A protein surface that mixes oily side chains with charged and polar ones sets a binder a double problem: it must cover the oily parts while leaving the polar groups with partners or with water. Such a site, built from helices and loops, lies on maleylacetoacetate isomerase from Halomonadaceae. Every structure and binding outcome here is a computed prediction, with no laboratory measurement behind it.

The target sequence is: MILHDYFRSSSAFRVRIALNIKGIGYETKVQDLDQQSNRSKGYLRVNGFGLIPALEDGEVRIAQSGAIIEYLEEKYSSPALLPLDPAGRARVRSLFYQIVCDTHPLTTRRVASYLQQNINATQNDVSMWKLAWLRDGLMGMEEVLASNSTGDFCHGNQPTLADIGLAPQVYSALSLGLRLDDMPTVSRIYSMCLELPAFQRAHPDNC

The starting design, a 79-residue minibinder, is: MLEELKKLYKKAAKRGNEEDWLGLFRIKRIYEKYKENGGKDKEKVLKELREMKEEFEKTGKESAKDVIKILEKFIKELE

This is the structural model for those sequences.
Amino acid sequence: MILHDYFRSSSAFRVRIALNIKGIGYETKVQDLDQQSNRSKGYLRVNGFGLIPALEDGEVRIAQSGAIIEYLEEKYSSPALLPLDPAGRARVRSLFYQIVCDTHPLTTRRVASYLQQNINATQNDVSMWKLAWLRDGLMGMEEVLASNSTGDFCHGNQPTLADIGLAPQVYSALSLGLRLDDMPTVSRIYSMCLELPAFQRAHPDNC
Amino acid sequence: MLEELKKLYKKAAKRGNEEDWLGLFRIKRIYEKYKENGGKDKEKVLKELREMKEEFEKTGKESAKDVIKILEKFIKELE
């Protein structure tokens, strides 16, 4: 099993966590985003979108961190990353997709580059742009996590797909200087995730 | 209880057995919350421990044996 990875990628961080929780051995192929290796003809044959992560499992080739993780969940049922009940499954996915679809894409390298190159945004403008959307997304998570369904983690007392989405996003936000003082539930869950070896080994500082 | 859990944590983390580590972590959290609550929710804790034991027994995995043994000890202490 091969993961096309870059250690600073929030989306690849999600897949590293999932592989570690499942206890799945994998080979890392580094796609250096700083050198645009993800746009090479060789990589585009693996993933035509030119984005990371991508997973190769024999002849199966999968892009999108969510699709990769759901593939792993179906192939390796334990430990489960989704609850059994339909409402719980929907809640976990909803929390994950609030990060993956509505928060993270606004903060990506390619959006920042477009703003600088085509809108004449300064580096400070880009930082404020990213912080605004990170704050908006994480405050939304905080509001939803004010729920009896929230436990030690986003949904109950075990990590789920929701935590796999949340923890990499919080790491990215903290790296940009976002304060979590008004997000006590998000902050608590992030700290809880960092106690788990699967999250520690996937952490960019340990790659 | 906590010292035995810590020892098993290190073994599970060193082996890279994330399922066992997650099981032991859940037991640790249940124990910590039970102690922090002054032992008030004993019946709720017993229900959770018994459900967790059934979950791990259904896996049939050799690796689940340490988790099951700790669950049995904890259940017995509360009964």

The binder initially meets the target through its second helix, with E18 paired to target R201 at one end, R29 and K33 paired to target D152 at the other, and hydrophobic residues between. Each candidate makes one or more swaps in the running best, beginning with this design, and is compared with it.

What does E19K+W21F+F25L do? Binder E19 hydrogen-bonds to target S78 and touches P79, W21 rests on target P197, and F25 lies against target F153, M192, E195 and L196. Predicted affinity falls sharply, and no reliable binding pose emerges. A reversed charge and two smaller hydrophobic side chains could each weaken the fit, but their effects cannot be separated.

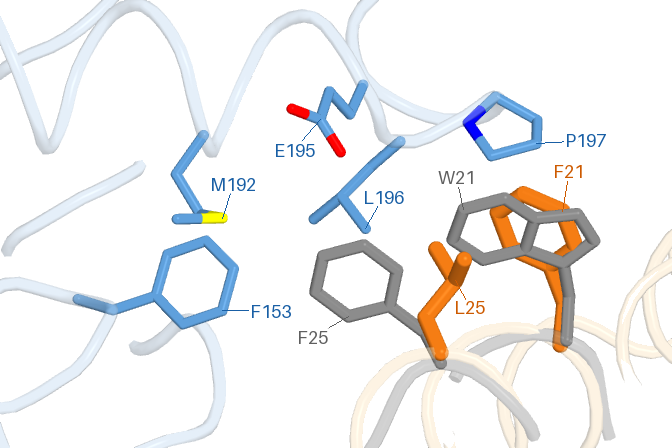
F25L and W21F, laid onto the earlier pose near target F153, M192 and P197, with old side chains gray, new ones orange and target residues blue. Dashes in these pictures mark polar contacts in a single prediction; the description keeps to bonds found in a majority of the models.

How does E18K+R26Q fare? Besides its salt bridge to target R201, E18 touches target N20, I21 and A198, while R26 hydrogen-bonds to target Q158. The candidate is a far poorer predicted binder and cannot be placed with confidence. Lysine would put a positive charge beside R201, a plausible source of repulsion, though it is not tested alone.

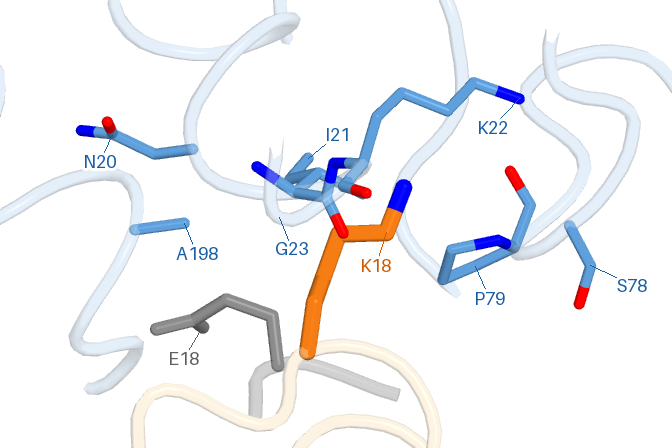
E18K, laid onto the earlier pose near target N20, I21 and A198.

What follows from E19R+W21Q, which replaces the hydrogen-bond partner of target S78 and the ring on target P197? Predicted affinity is lower, and the pose is uncertain. Arginine cannot accept a hydrogen bond as glutamate can, and glutamine offers proline less nonpolar surface, so either swap may contribute.

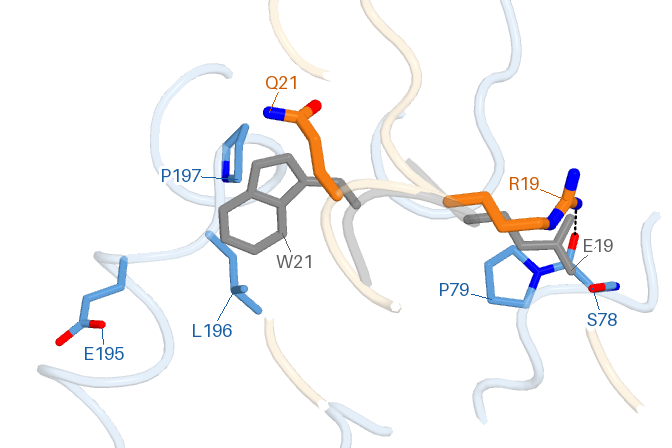
E19R and W21Q beside target S78, P79 and P197.

Where does E19A+W21K+R26K lead, given that the old residues meet target S78 and P79, P197, and Q158 respectively? It is predicted to bind much more weakly, again without a dependable pose. Alanine has no hydrogen-bonding side chain, and lysine reproduces neither tryptophan's flat face nor arginine's spread of donors, so several losses may add up.

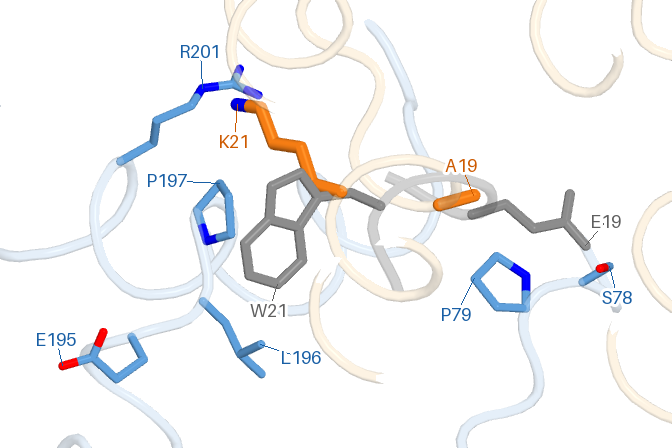
W21K and E19A near target S78, P79 and P197.

What happens with F25Y+R26V, at the ring lying among target F153, M192, E195 and L196 and the arginine bonded to target Q158? The modelled interface deteriorates badly, leaving no trustworthy pose. Tyrosine may push a hydroxyl into nonpolar surroundings, while valine cannot hydrogen-bond through its side chain and is less suited to a helix.

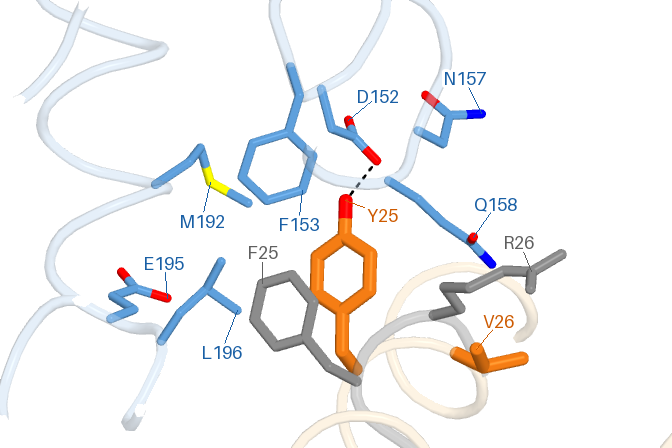
F25Y and R26V near target F153, Q158 and M192.

How does W21Y+D66E compare? W21 sits on target P197, whereas D66, in the fourth helix, has no lasting target contact. Predicted affinity rises, and this candidate becomes the running best. Y21 stays on P197 and adds a hydrogen bond to the backbone of target A198. The first helix joins in, with binder Y9 bonding to the backbone of target E195 and A13 touching P197. E66 makes no steady contact, so the smaller, hydroxyl-bearing ring is the likelier cause, although the swaps are not separated.

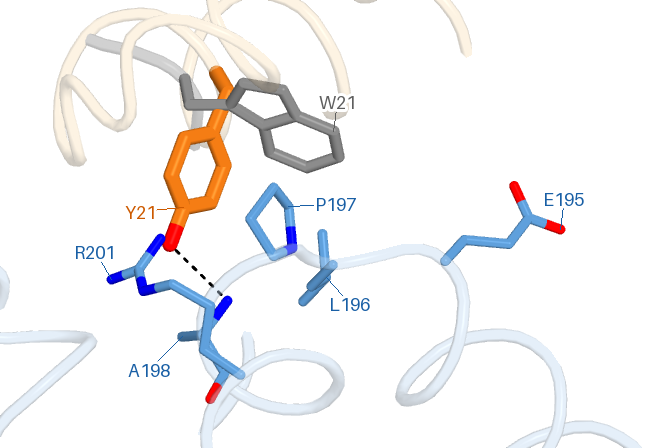
W21Y beside target P197 and A198.

What comes of A13D+E18M+R26Q? In the running best, A13 touches target P197, E18 meets target N20 and I21 and pairs with R201, and R26 lies against target Q158. The modelled interface improves, and all three swaps are carried forward. D13 keeps the P197 contact and takes over the salt bridge to R201, while M18 settles against target I21 and P79. Q26 touches target N157 and hydrogen-bonds to Q158, and binder E48 gains a bond to N157, though the backbone bonds made by Y9 and Y21 disappear.

Moving the acid to position 13 plausibly frees position 18 for hydrophobic packing, but no single swap can claim the gain. R26Q also appeared alongside E18K, so that earlier loss cannot simply be blamed on glutamine.

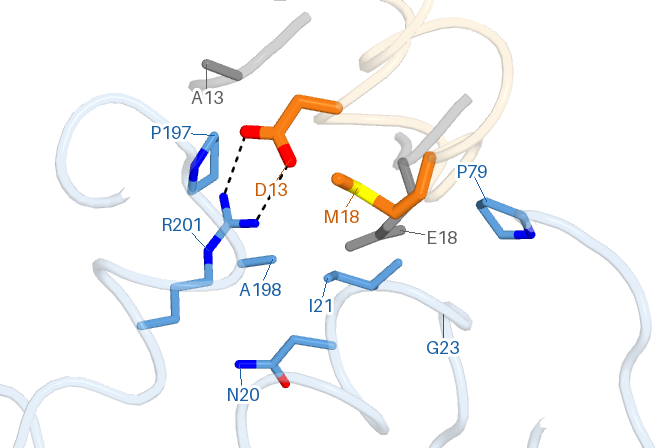
E18M and A13D near target I21, P79, P197 and R201.

What is the effect of R15E, a charge reversal at a first-helix residue with no steady target contact? Predicted affinity is about the same, and the running best stands. E15 likewise stays clear of the target. The bond from binder E48 to target N157 vanishes, which suggests that it matters little.

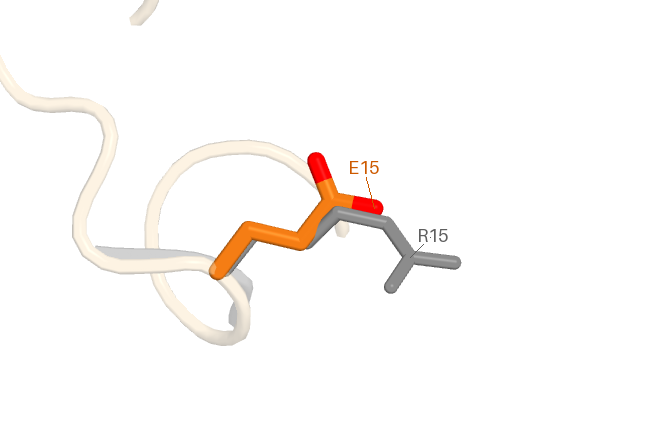
R15E, with no target residue close enough to be drawn.

And R29Q, at the arginine that lies against target M192 and forms a salt bridge with target D152? Predicted affinity drops steeply, and no convincing pose remains. This lone swap shows that the position matters. Glutamine is shorter and neutral, and binder K33 apparently cannot make up for the missing charge pair.

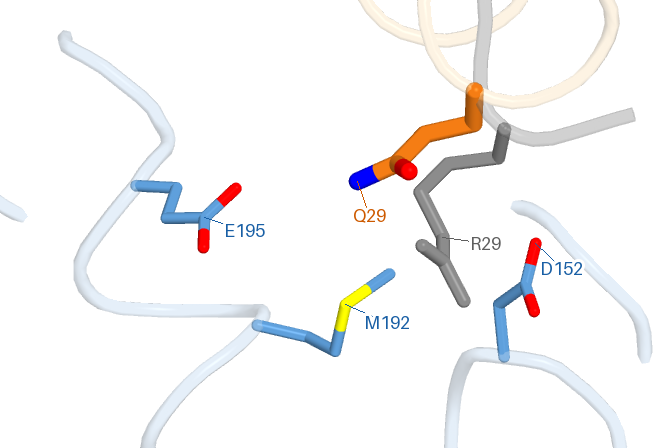
R29Q near target D152, M192 and E195.

What does Y21I+L22F+E48Q bring? Y21 covers target P197, L22 fits among target P79, P159 and L196, and E48 bonds to target N157. The result is a poorer predicted binder. Binder I21 still touches P197, F22 keeps leucine's partners and also reaches target I21 and Q158, and Q48 only grazes N157. Binder Y9 meets P197 and regains its bond to the E195 backbone. The contacts do not explain the loss, but they show that touching more of the target need not mean fitting it better.

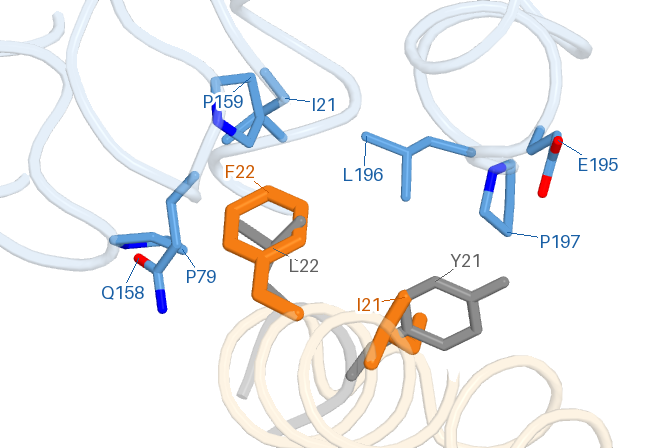
L22F and Y21I near target P79, P159, L196 and P197.

How does M18Q+Y21W turn out, with M18 resting on target I21 and P79, and Y21 on target P197? Predicted affinity is much lower. Q18 merely brushes its target neighbors, while W21 lies against target L196 and P197. Binder L22 loses L196, Q26 shifts from target N157 toward Q158, and the E48 bond to N157 goes. A polar amide probably suits the oily spot less well than methionine, and the larger ring may nudge the helix out of place.

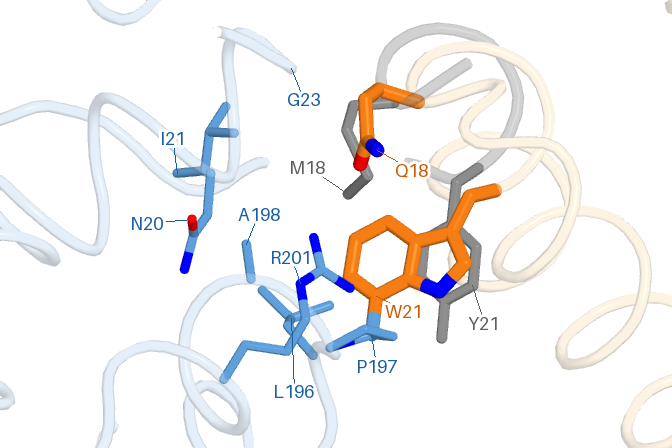
M18Q and Y21W near target I21, L196 and P197.

What about R29T, another replacement for the partner of target D152 and M192? This candidate is predicted to bind far more weakly. T29 scarcely reaches either residue, and its salt bridge is gone. Together with R29Q, this suggests that polarity is not enough and that the position needs reach and positive charge.

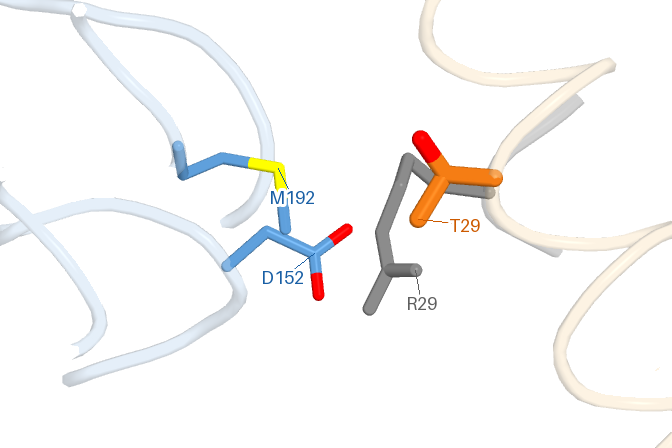
R29T beside target D152 and M192.

What results from D13F+M18Q+F25L? D13 touches target P197 and pairs with R201, M18 covers target I21 and P79, and F25 occupies the patch around target F153 and M192. The modelled interface deteriorates severely, with no credible pose. The candidate removes an acid, makes an oily contact polar and shrinks the central side chain, and any of these could be responsible.

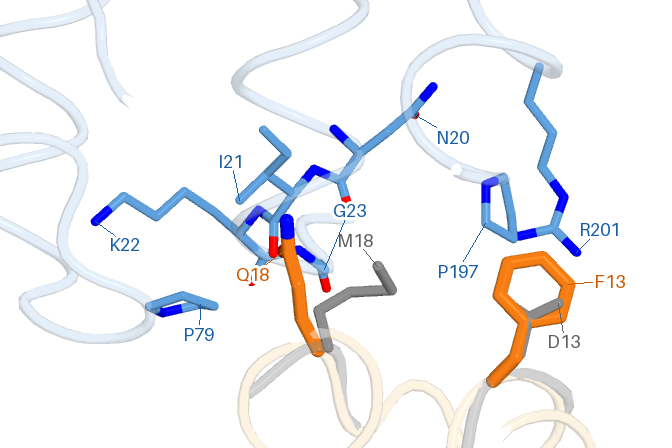
M18Q and D13F, laid onto the earlier pose near target I21, P197 and R201.

How does F25L+Q26K+R29L perform, changing the ring against target F153 and M192, the amide at target N157 and Q158, and the arginine paired with target D152? Predicted affinity falls a long way, and the binder finds no well-defined position. Since replacing R29 alone is already costly, its loss could account for this, and little can be concluded about the other swaps.

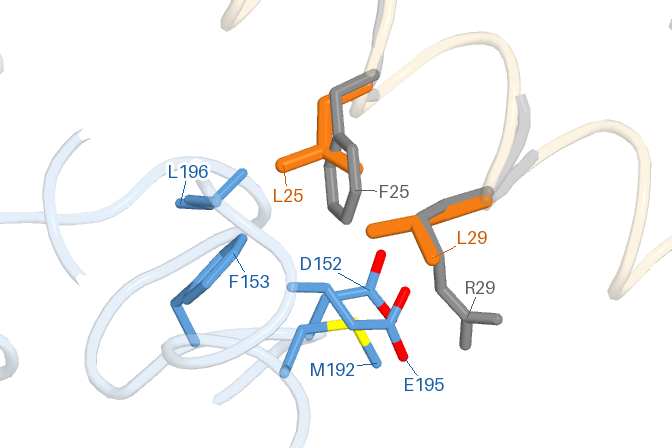
F25L and R29L, laid onto the earlier pose near target D152, F153 and M192.

What does L22M do at the leucine nestled among target P79, P159 and L196? It makes a much poorer predicted binder, with no reliable pose. Both side chains are hydrophobic, so shape is the likely issue: flexible, unbranched methionine may fill the space less snugly. Phenylalanine did retain a pose here in a combined candidate, which argues against simple crowding.

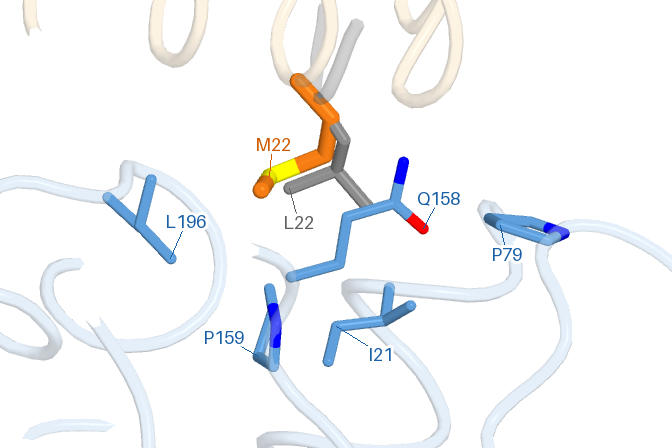
L22M among target P79, P159 and L196.

What follows from Y9M, at a first-helix tyrosine that has no steady target contact in the running best? Predicted affinity is higher, and M9 is carried forward. Methionine makes no steady contact either, so the contacts offer no explanation. An indirect effect on how the binder's helices sit together is possible.

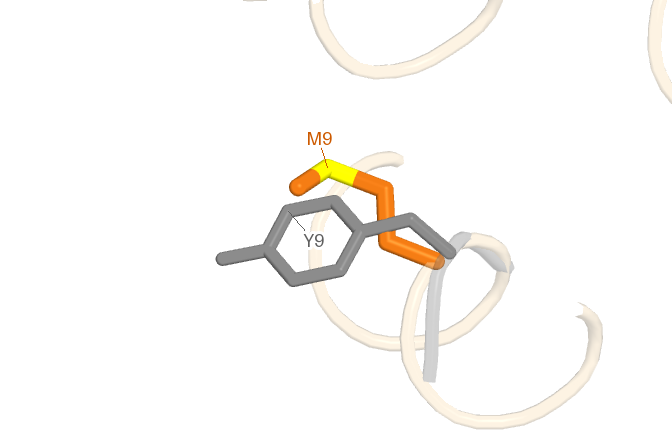
Y9M, with no target residue near enough to be drawn.

Where does D13I+G23S lead? D13 lies on target P197 and pairs with R201, while binder G23 only skims target Q158. Predicted affinity falls sharply. I13 keeps the P197 contact but cannot form the salt bridge, S23 still only skims Q158, and binder M18 picks up target P79. Leaving R201 without its acidic partner is the likeliest cause, although the serine is not tested separately.

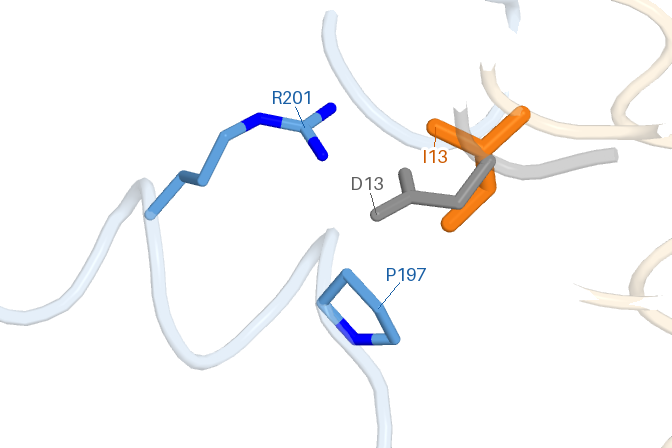
D13I beside target P197 and R201.

How does M18I+F25I fare, with M18 on target I21 and F25 against target F153, M192, E195 and L196? It is predicted to bind much more weakly and has no secure pose. Isoleucine preserves hydrophobicity, but it branches close to the backbone, is less favorable in a helix, and may lack the reach of either original residue.

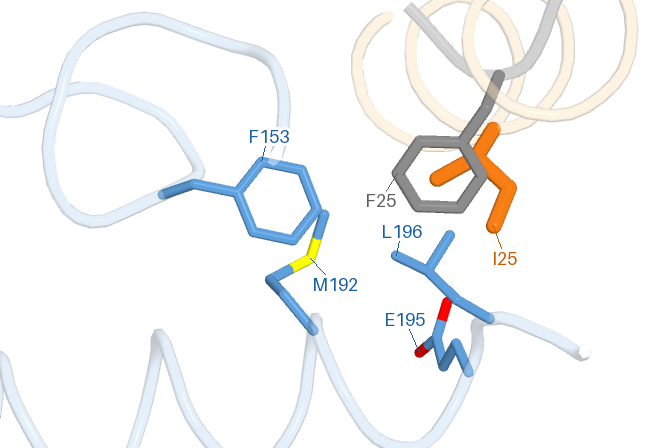
F25I near target F153, M192, E195 and L196.

The best design overall carries Y9M+A13D+E18M+W21Y+R26Q+D66E. It has a confidently modelled interface and is a far better predicted binder than the starting design.

Its sequence is: MLEELKKLMKKADKRGNMEDYLGLFQIKRIYEKYKENGGKDKEKVLKELREMKEEFEKTGKESAKEVIKILEKFIKELE

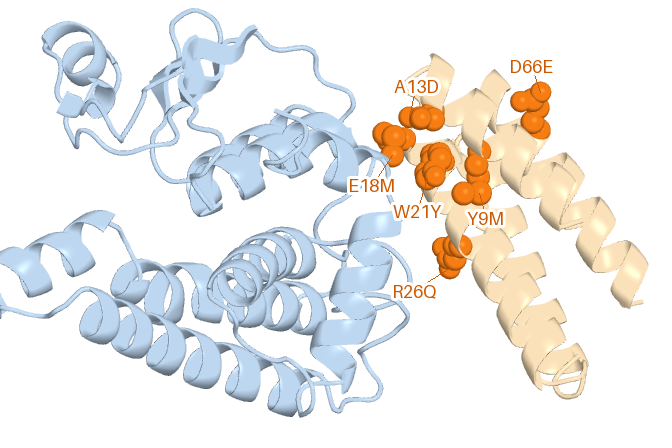
The whole final complex, with the target pale blue, the binder pale orange and side chains that differ from the start as orange spheres.

For this target, the predictions favor a helix with a closely fitted hydrophobic center and an opposite charge for the target residue at each end. The center uses leucine at binder position 22 against target P79, P159 and L196, and phenylalanine at 25 against target F153, M192, E195 and L196. Methionine at 18 covers target I21, and tyrosine at 21 covers target P197. At the ends, aspartate at 13 pairs with target R201, and arginine at 29, joined by lysine at 33, pairs with target D152. Glutamate at 19 and glutamine at 26 supply hydrogen bonds to target S78 and Q158. Away from the contacts, methionine is favored over tyrosine at 9, while 15 tolerates a charge reversal.

The predictions argue most directly against shorter, neutral residues at 29 and methionine at 22, since those swaps are tested alone. Combined swaps also caution against leaving target R201 without an acid, putting lysine or glutamine at 18, or replacing E19 or F25. Even an exchange of one oily side chain for another can carry a large predicted cost, so shape deserves as much care as chemistry.